# Editing a nanobody against a RING domain

A tyrosine stood on a short strand, between a cysteine and an aspartate, offering both an aromatic face and a hydroxyl to a binder. It belonged to our target, a RING-type domain-containing protein from Panagrolaimidae, possibly shown here as a single domain.

The target sequence: MPDCQLVTCGICYDEMEAKKGVATVECGHIFDKECMEQYVEHARQQIQMRYHDTDDEDRPQLEMRVPCPICRTPLEDDQFESPEKH

The starting binder, a 126-residue nanobody: QVQLQESGGGLVQAGGSLRLSCAASGNISNINARGWYRQAPGKERELVASINSISMTKYADSVKGRFTISRDNAKNTVYLQMNSLKPEDTAVYYCAAASLSNYLRFRIRESEVNYWGQGTQVTVSS

Co-folded model of the target and the binder:
């Protein structure tokens, strides 16, 4: 039975086939690909707004990486893998 | 108490477009997800599209690429733009509002809906 493994998205809490998901390499949390894509877009917008509102002298200390929705670990853009490894 | 009022339904030829509106009134401070369900005769009500307070969206597979959900926070209104309509889109469309367990959720299960509109008929002729 191909792709029988079900996983739960940490954003929407729906069950999904593992092939429709991604896992963060840094913290191993699992999300639906579509949910994660939309969350990342929103989070990047919020990060840019905060950067704009921050004085130049304080900007180097800002975290510009998107945080994991579950644990807040900063995420790199290319650090995702298949949930089937978990 | 929240009231939801749909508008924009009607009769349209296949291939045509309609835009549904759902205006919300009352205390919507706890509402974090809005959406559209539809029910064709003899069928179960199904989720068509949903949107949360940060504009994350979910669509039924049958409408992806043809329908777009959006919202206008100043008017407390959610829209469903329906393009390339097909006869199988014929149904009563209901807007829905929910207070989901966290603000990142956006798929609304029918059992989680807190408020329903009265429904608006969409009929697509061939």
């Amino acid at each position: 039975m191909p792709d029988c493994q079900l996983v739960t998205c940490g954003i929407c809490y729906d069950e999904m086939e593992a092939k429709k998901g991604v896992a963060t390499v840094e913290c191993g949390h699992i999300f639906d690909k579509e949910c994660m894509e939309q969350y990342v877009e929103h989070a990047r917008q919020q990060i840019q707004m905060r950067y704009h509102d921050t004085d130049d002298e304080d900007r180097p200390q800002l975290e510009m990486r998107v945080p994991c929705p579950i644990c807040r670990t900063p995420l790199e853009d290319d650090q995702f893998e298949s949930p089937e490894k978990h | 108490q929240v009231q939801l009022q749909e508008s924009g339904g009607g009769l349209v030829q296949a291939g045509g477009s309609l835009r549904l509106s759902c205006a919300a009134s009352g205390n919507i401070s706890n509402i974090n997800a809005r959406g559209w369900y539809r029910q064709a005769p003899g069928k179960e009500r199904e989720l068509v599209a949903s949107i949360n307070s940060i504009s994350m969206t979910k669509y039924a597979d049958s409408v992806k690429g043809r329908f777009t959900i959006s919202r206008d926070n100043a008017k407390n209104t959610v829209y469903l733009q329906m393009n390339s309509l097909k006869p199988e889109d014929t149904a009563v469309y209901y807007c829905a509002a929910a207070s989901l367990s966290n603000y990142l959720r956006f798929r609304i299960r029918e059992s989680e809906v807190n408020y329903w509109g009265q429904g608006t008929q969409v009929t697509v002729s061939s």

All structures and outcomes here came from computation, with nothing measured at the bench. Residues were numbered sequentially along each chain, without an antibody scheme. Each step changed the working design, the best so far, and was compared with it. The starting nanobody had no reliably modelled position on the target.

## R109K

R109K left predicted binding about the same. Lysine preserved the positive charge at this CDR3 position, and the nanobody's placement stayed uncertain. The change was not kept.

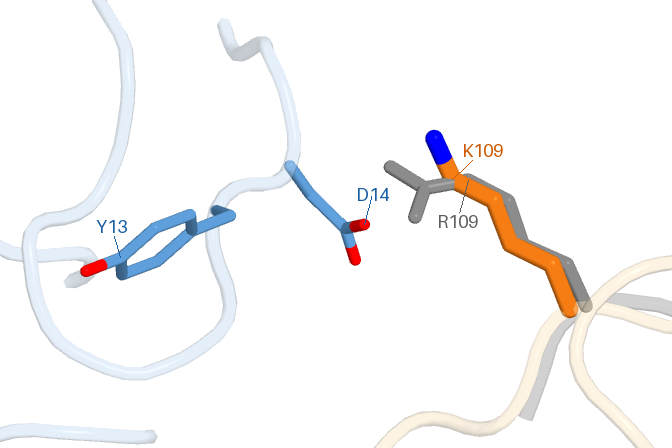
R109K near the target's Tyr13 and Asp14, with the old side chain gray, the new one orange and target residues blue. Dashes in these pictures mark polar contacts in a single prediction; the text follows the consensus of the predictions, so the two can differ.

## R109Y

With R109Y, computed binding again held level. Trading the charge for an aromatic ring produced no dependable pose either, so the binder's Arg109 stayed.

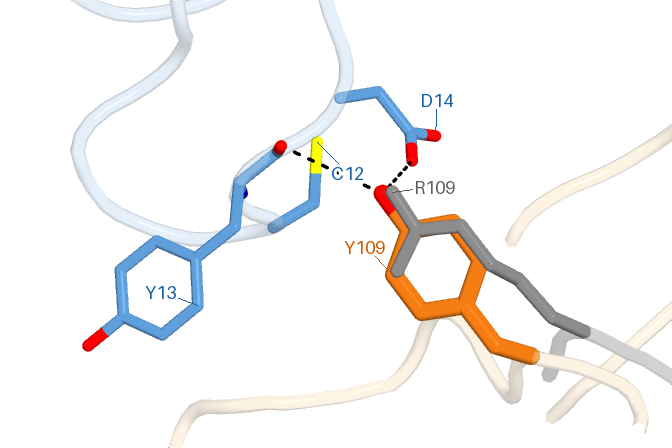
R109Y near the target's Cys12, Tyr13 and Asp14.

## I54L + S101H + L104S

I54L + S101H + L104S gave a poorer predicted binder. It reshaped a hydrophobic side chain in CDR2, while CDR3 gained a ring and lost a leucine. Without a settled pose, none of the three could be singled out.

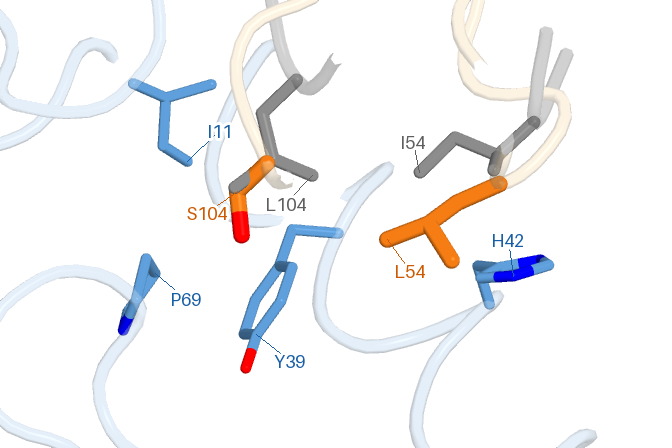
L104S and I54L with the target's Ile11, Tyr39, His42 and Pro69.

## M56H

After M56H, predicted binding was weaker. A flexible, nonpolar CDR2 side chain became a polar ring. There were no reliable contacts to explain the loss, but methionine's character may have mattered.

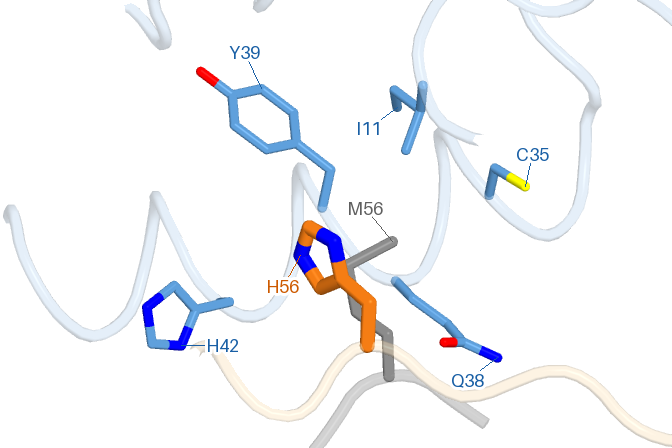
M56H near the target's Gln38, Tyr39 and His42.

## S55G

S55G made no real difference to computed binding. The new CDR2 glycine brushed the target's Gln38, where the serine had had no reliable placement. So faint a contact apparently added little, and serine remained.

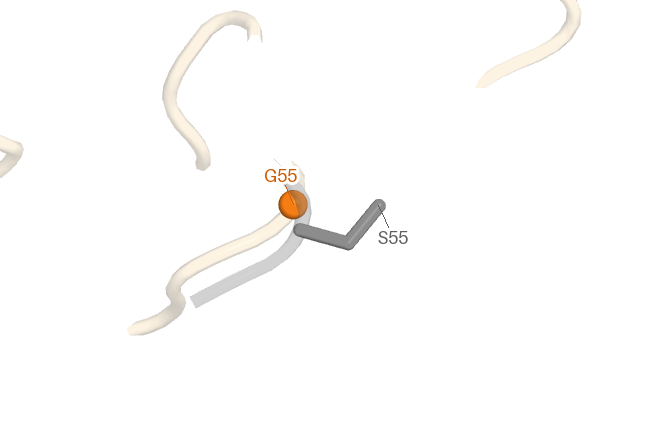
S55G, with no target residue close enough to draw.

## S101V

Computed binding went down with S101V. A small CDR3 hydroxyl gave way to a branched hydrophobic group, but the pose remained unresolved and so did the cause.

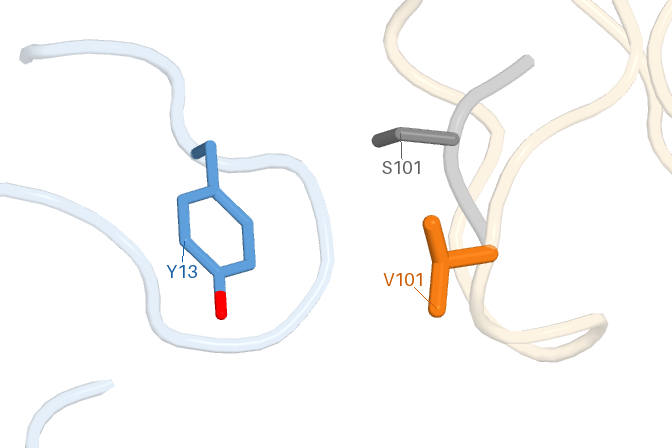
S101V near the target's Tyr13.

## L104A

L104A was also a poorer predicted binder. Neither version docked convincingly, though the result suggested that the CDR3 leucine offered useful nonpolar surface that a lone methyl group lacked.

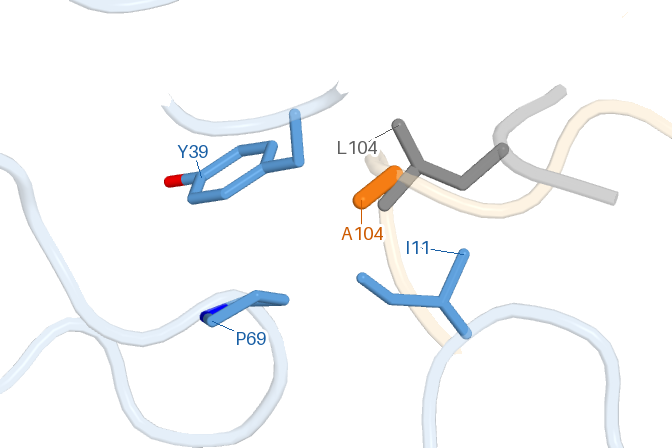
L104A near the target's Ile11, Tyr39 and Pro69.

## R107K

For R107K, predicted binding was essentially unchanged. The CDR3 lysine lay against the target's Asp14 and formed a salt bridge with it, whereas the arginine had had no trustworthy placement. The charges matched, but that brought no overall gain, and the change was set aside.

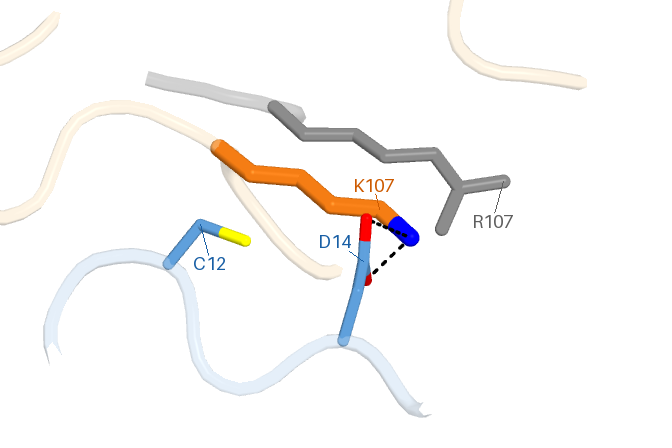
R107K near the target's Cys12 and Asp14.

## I54L + S55Y + R105H

Predicted binding was weaker with I54L + S55Y + R105H. CDR2 became bulkier and CDR3 lost a dependable positive charge. No clear pose emerged to show which mattered.

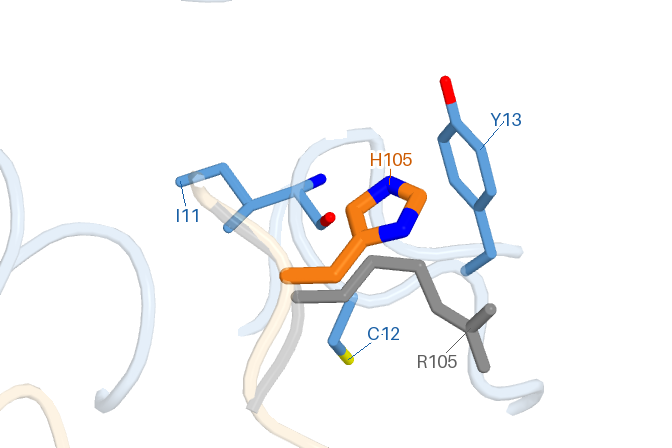
R105H near the target's Ile11, Cys12 and Tyr13.

## M56Q + R105M + F106I

M56Q + R105M + F106I sent computed binding down. Binder position 56 turned polar, 105 lost its charge and 106 lost its ring. Placement was still uncertain, and the working design was still the starting sequence.

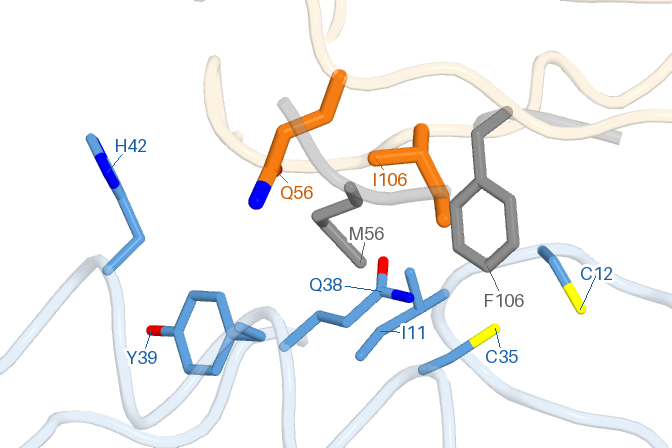
M56Q and F106I with the target's Ile11, Cys12, Cys35, Gln38, Tyr39 and His42.

## M56F + F106N + R109K

M56F + F106N + R109K made a better predicted binder and became the working design. The nanobody now had a defined pose, with its Phe56 resting against Gln38, Tyr39 and His42 on the target's helix. In CDR3, Asn106 grazed the target's Ile11, Cys12, Cys35 and Gln38, while Lys109 made no lasting contact.

The new ring might have supplied packing, or the smaller asparagine might have let the loop approach. With three changes at once, this step could not tell us.

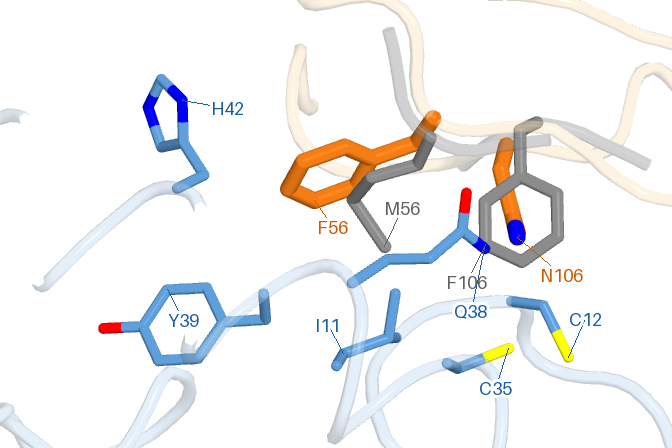
M56F and F106N with the target's Ile11, Cys12, Cys35, Gln38, Tyr39 and His42.

## F56M

With F56M, predicted binding was much stronger, and the change was carried forward. The restored methionine kept the contacts with the target's Gln38 and Tyr39 but gave up His42. Elsewhere, the binder's Lys58 came against the target's Cys12, and its Leu104 reached the target's Pro69. A flexible chain plausibly let the surfaces fit together better than a rigid ring did.

So phenylalanine had not been needed for the previous gain. Since R109K alone had done little, F106N looked the likelier contributor, though it was never tried by itself.

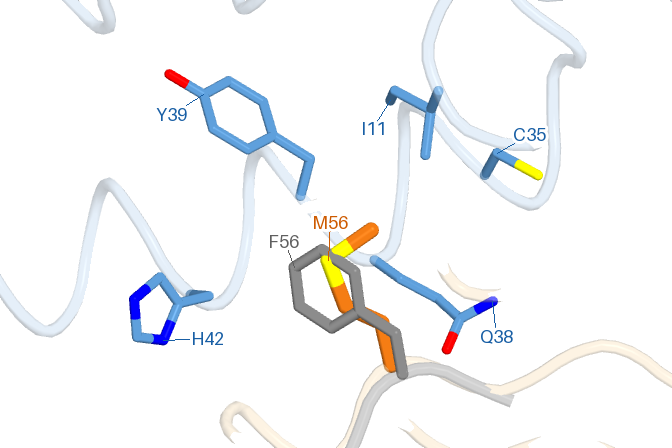
F56M near the target's Gln38, Tyr39 and His42.

## S55R

S55R left computed binding about where it was. Arginine, like serine, only skimmed the target's Gln38. Glycine had been neutral too, suggesting that this position lay at the interface's edge. The change was dropped.

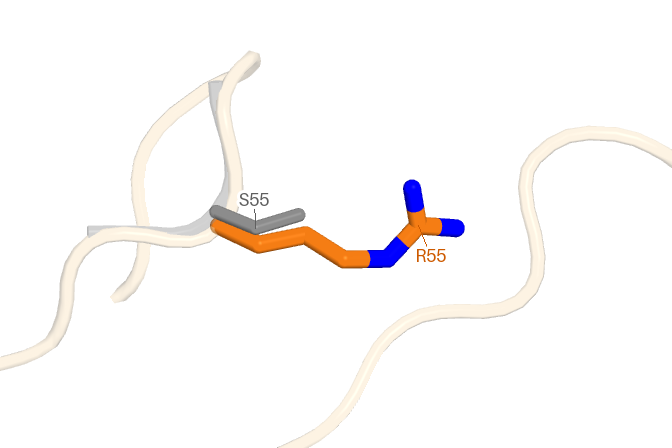
S55R, with no target residue near enough to be shown.

## R107S

Computed binding went up with R107S, giving a new working design. The arginine had lain against the target's Cys12 and Asp14, forming a salt bridge with the latter. Serine kept the Cys12 contact and hydrogen-bonded to Asp14 instead.

Meanwhile, the binder's Lys58 switched its salt bridge from the target's Asp32 to Asp14 and gained contact with Cys35. The short serine may have made room for this, letting two binder residues share the aspartate. Lysine at 107, long and positive like arginine, had earlier brought no gain.

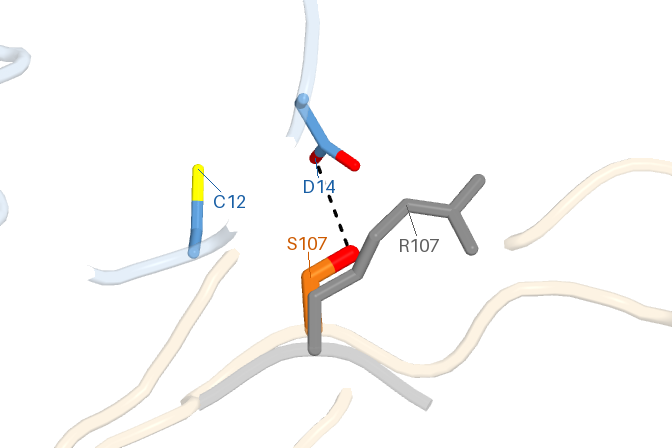
R107S near the target's Cys12 and Asp14.

## L104V + R105F + N106Y

L104V + R105F + N106Y was a far poorer predicted binder. The defined pose dissolved, taking with it the binder's Leu104 contact with the target's Tyr39, its Arg105 contact with Tyr13 and the light touches of Asn106. Putting a large ring back at 106 may have crowded the loop, but the other two changes could equally have been responsible. None was kept.

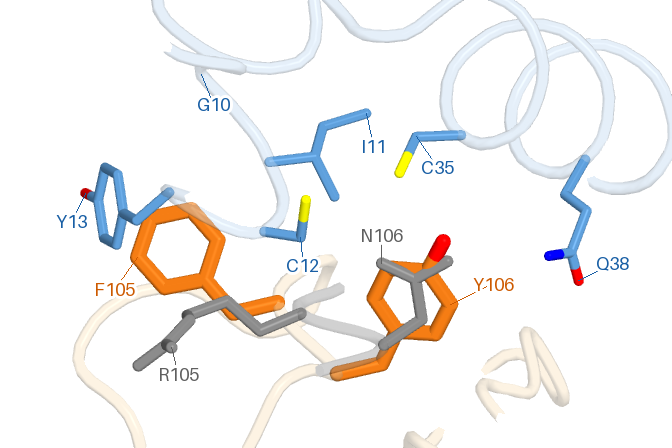
N106Y and R105F with the target's Ile11, Cys12, Tyr13, Cys35 and Gln38.

## I54S

Predicted binding was far weaker after I54S, which was discarded. Serine still touched the target's His42, as isoleucine had. The binder's Met56 also reached His42 and its Lys109 met the target's Tyr13, but its Ser107 lost the hydrogen bond to Asp14. Removing hydrophobic bulk probably weakened the packing on the histidine and shifted the fit, at a cost the new contacts did not repay.

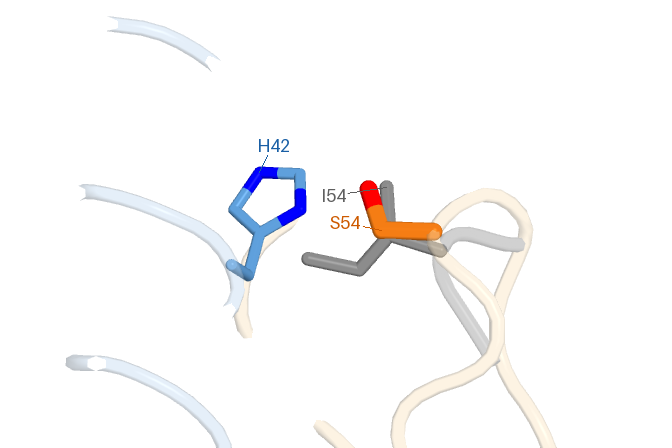
I54S beside the target's His42.

## The final design

The best design overall carried F106N + R107S + R109K. It was a far better predicted binder than the start, with a confidently modelled interface.

Its sequence: QVQLQESGGGLVQAGGSLRLSCAASGNISNINARGWYRQAPGKERELVASINSISMTKYADSVKGRFTISRDNAKNTVYLQMNSLKPEDTAVYYCAAASLSNYLRNSIKESEVNYWGQGTQVTVSS

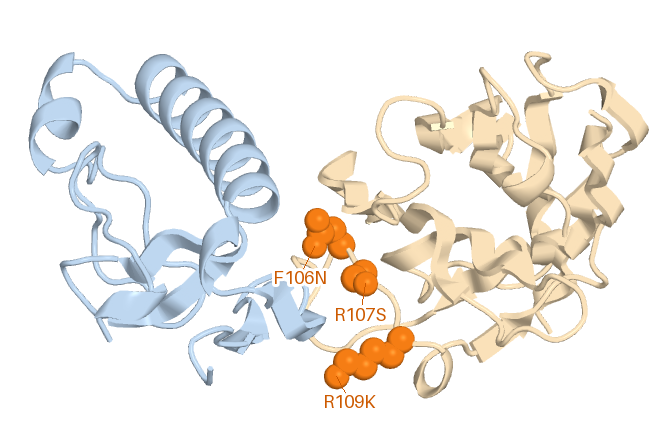
The final complex, with the target pale blue, the binder pale orange and side chains that differ from the start as orange spheres.

## What this target wanted

Against the target's helix, the predictions favored nonpolar side chains: the binder's Ile54 on His42, flexible Met56 on Gln38 and Tyr39, and Leu104 on Tyr39. The binder's Thr57 added hydrogen bonds to Gln38, one involving backbone.

Around the target's Cys12 and Asp14, they favored a small hydroxyl at binder position 107, with Lys58 supplying the positive charge and also touching Cys35. The compact Asn106 accompanied every improved design, while Lys109 had no demonstrated role. The target's Tyr13, the tyrosine we began with, had the binder's Arg105 lying against it and a hydrogen bond from Asn102. Two framework salt bridges completed the interface, from the binder's Asp61 to the target's Lys20 and from its Lys64 to Glu34.

The predictions argued against shrinking the binder's Ile54 or Leu104, placing a ring at 56 or putting valine at 101. More tentatively, they discouraged bulk at 106. Position 55 offered little to gain, and at 107 they favored a short hydrogen-bonding side chain over a long, charged one.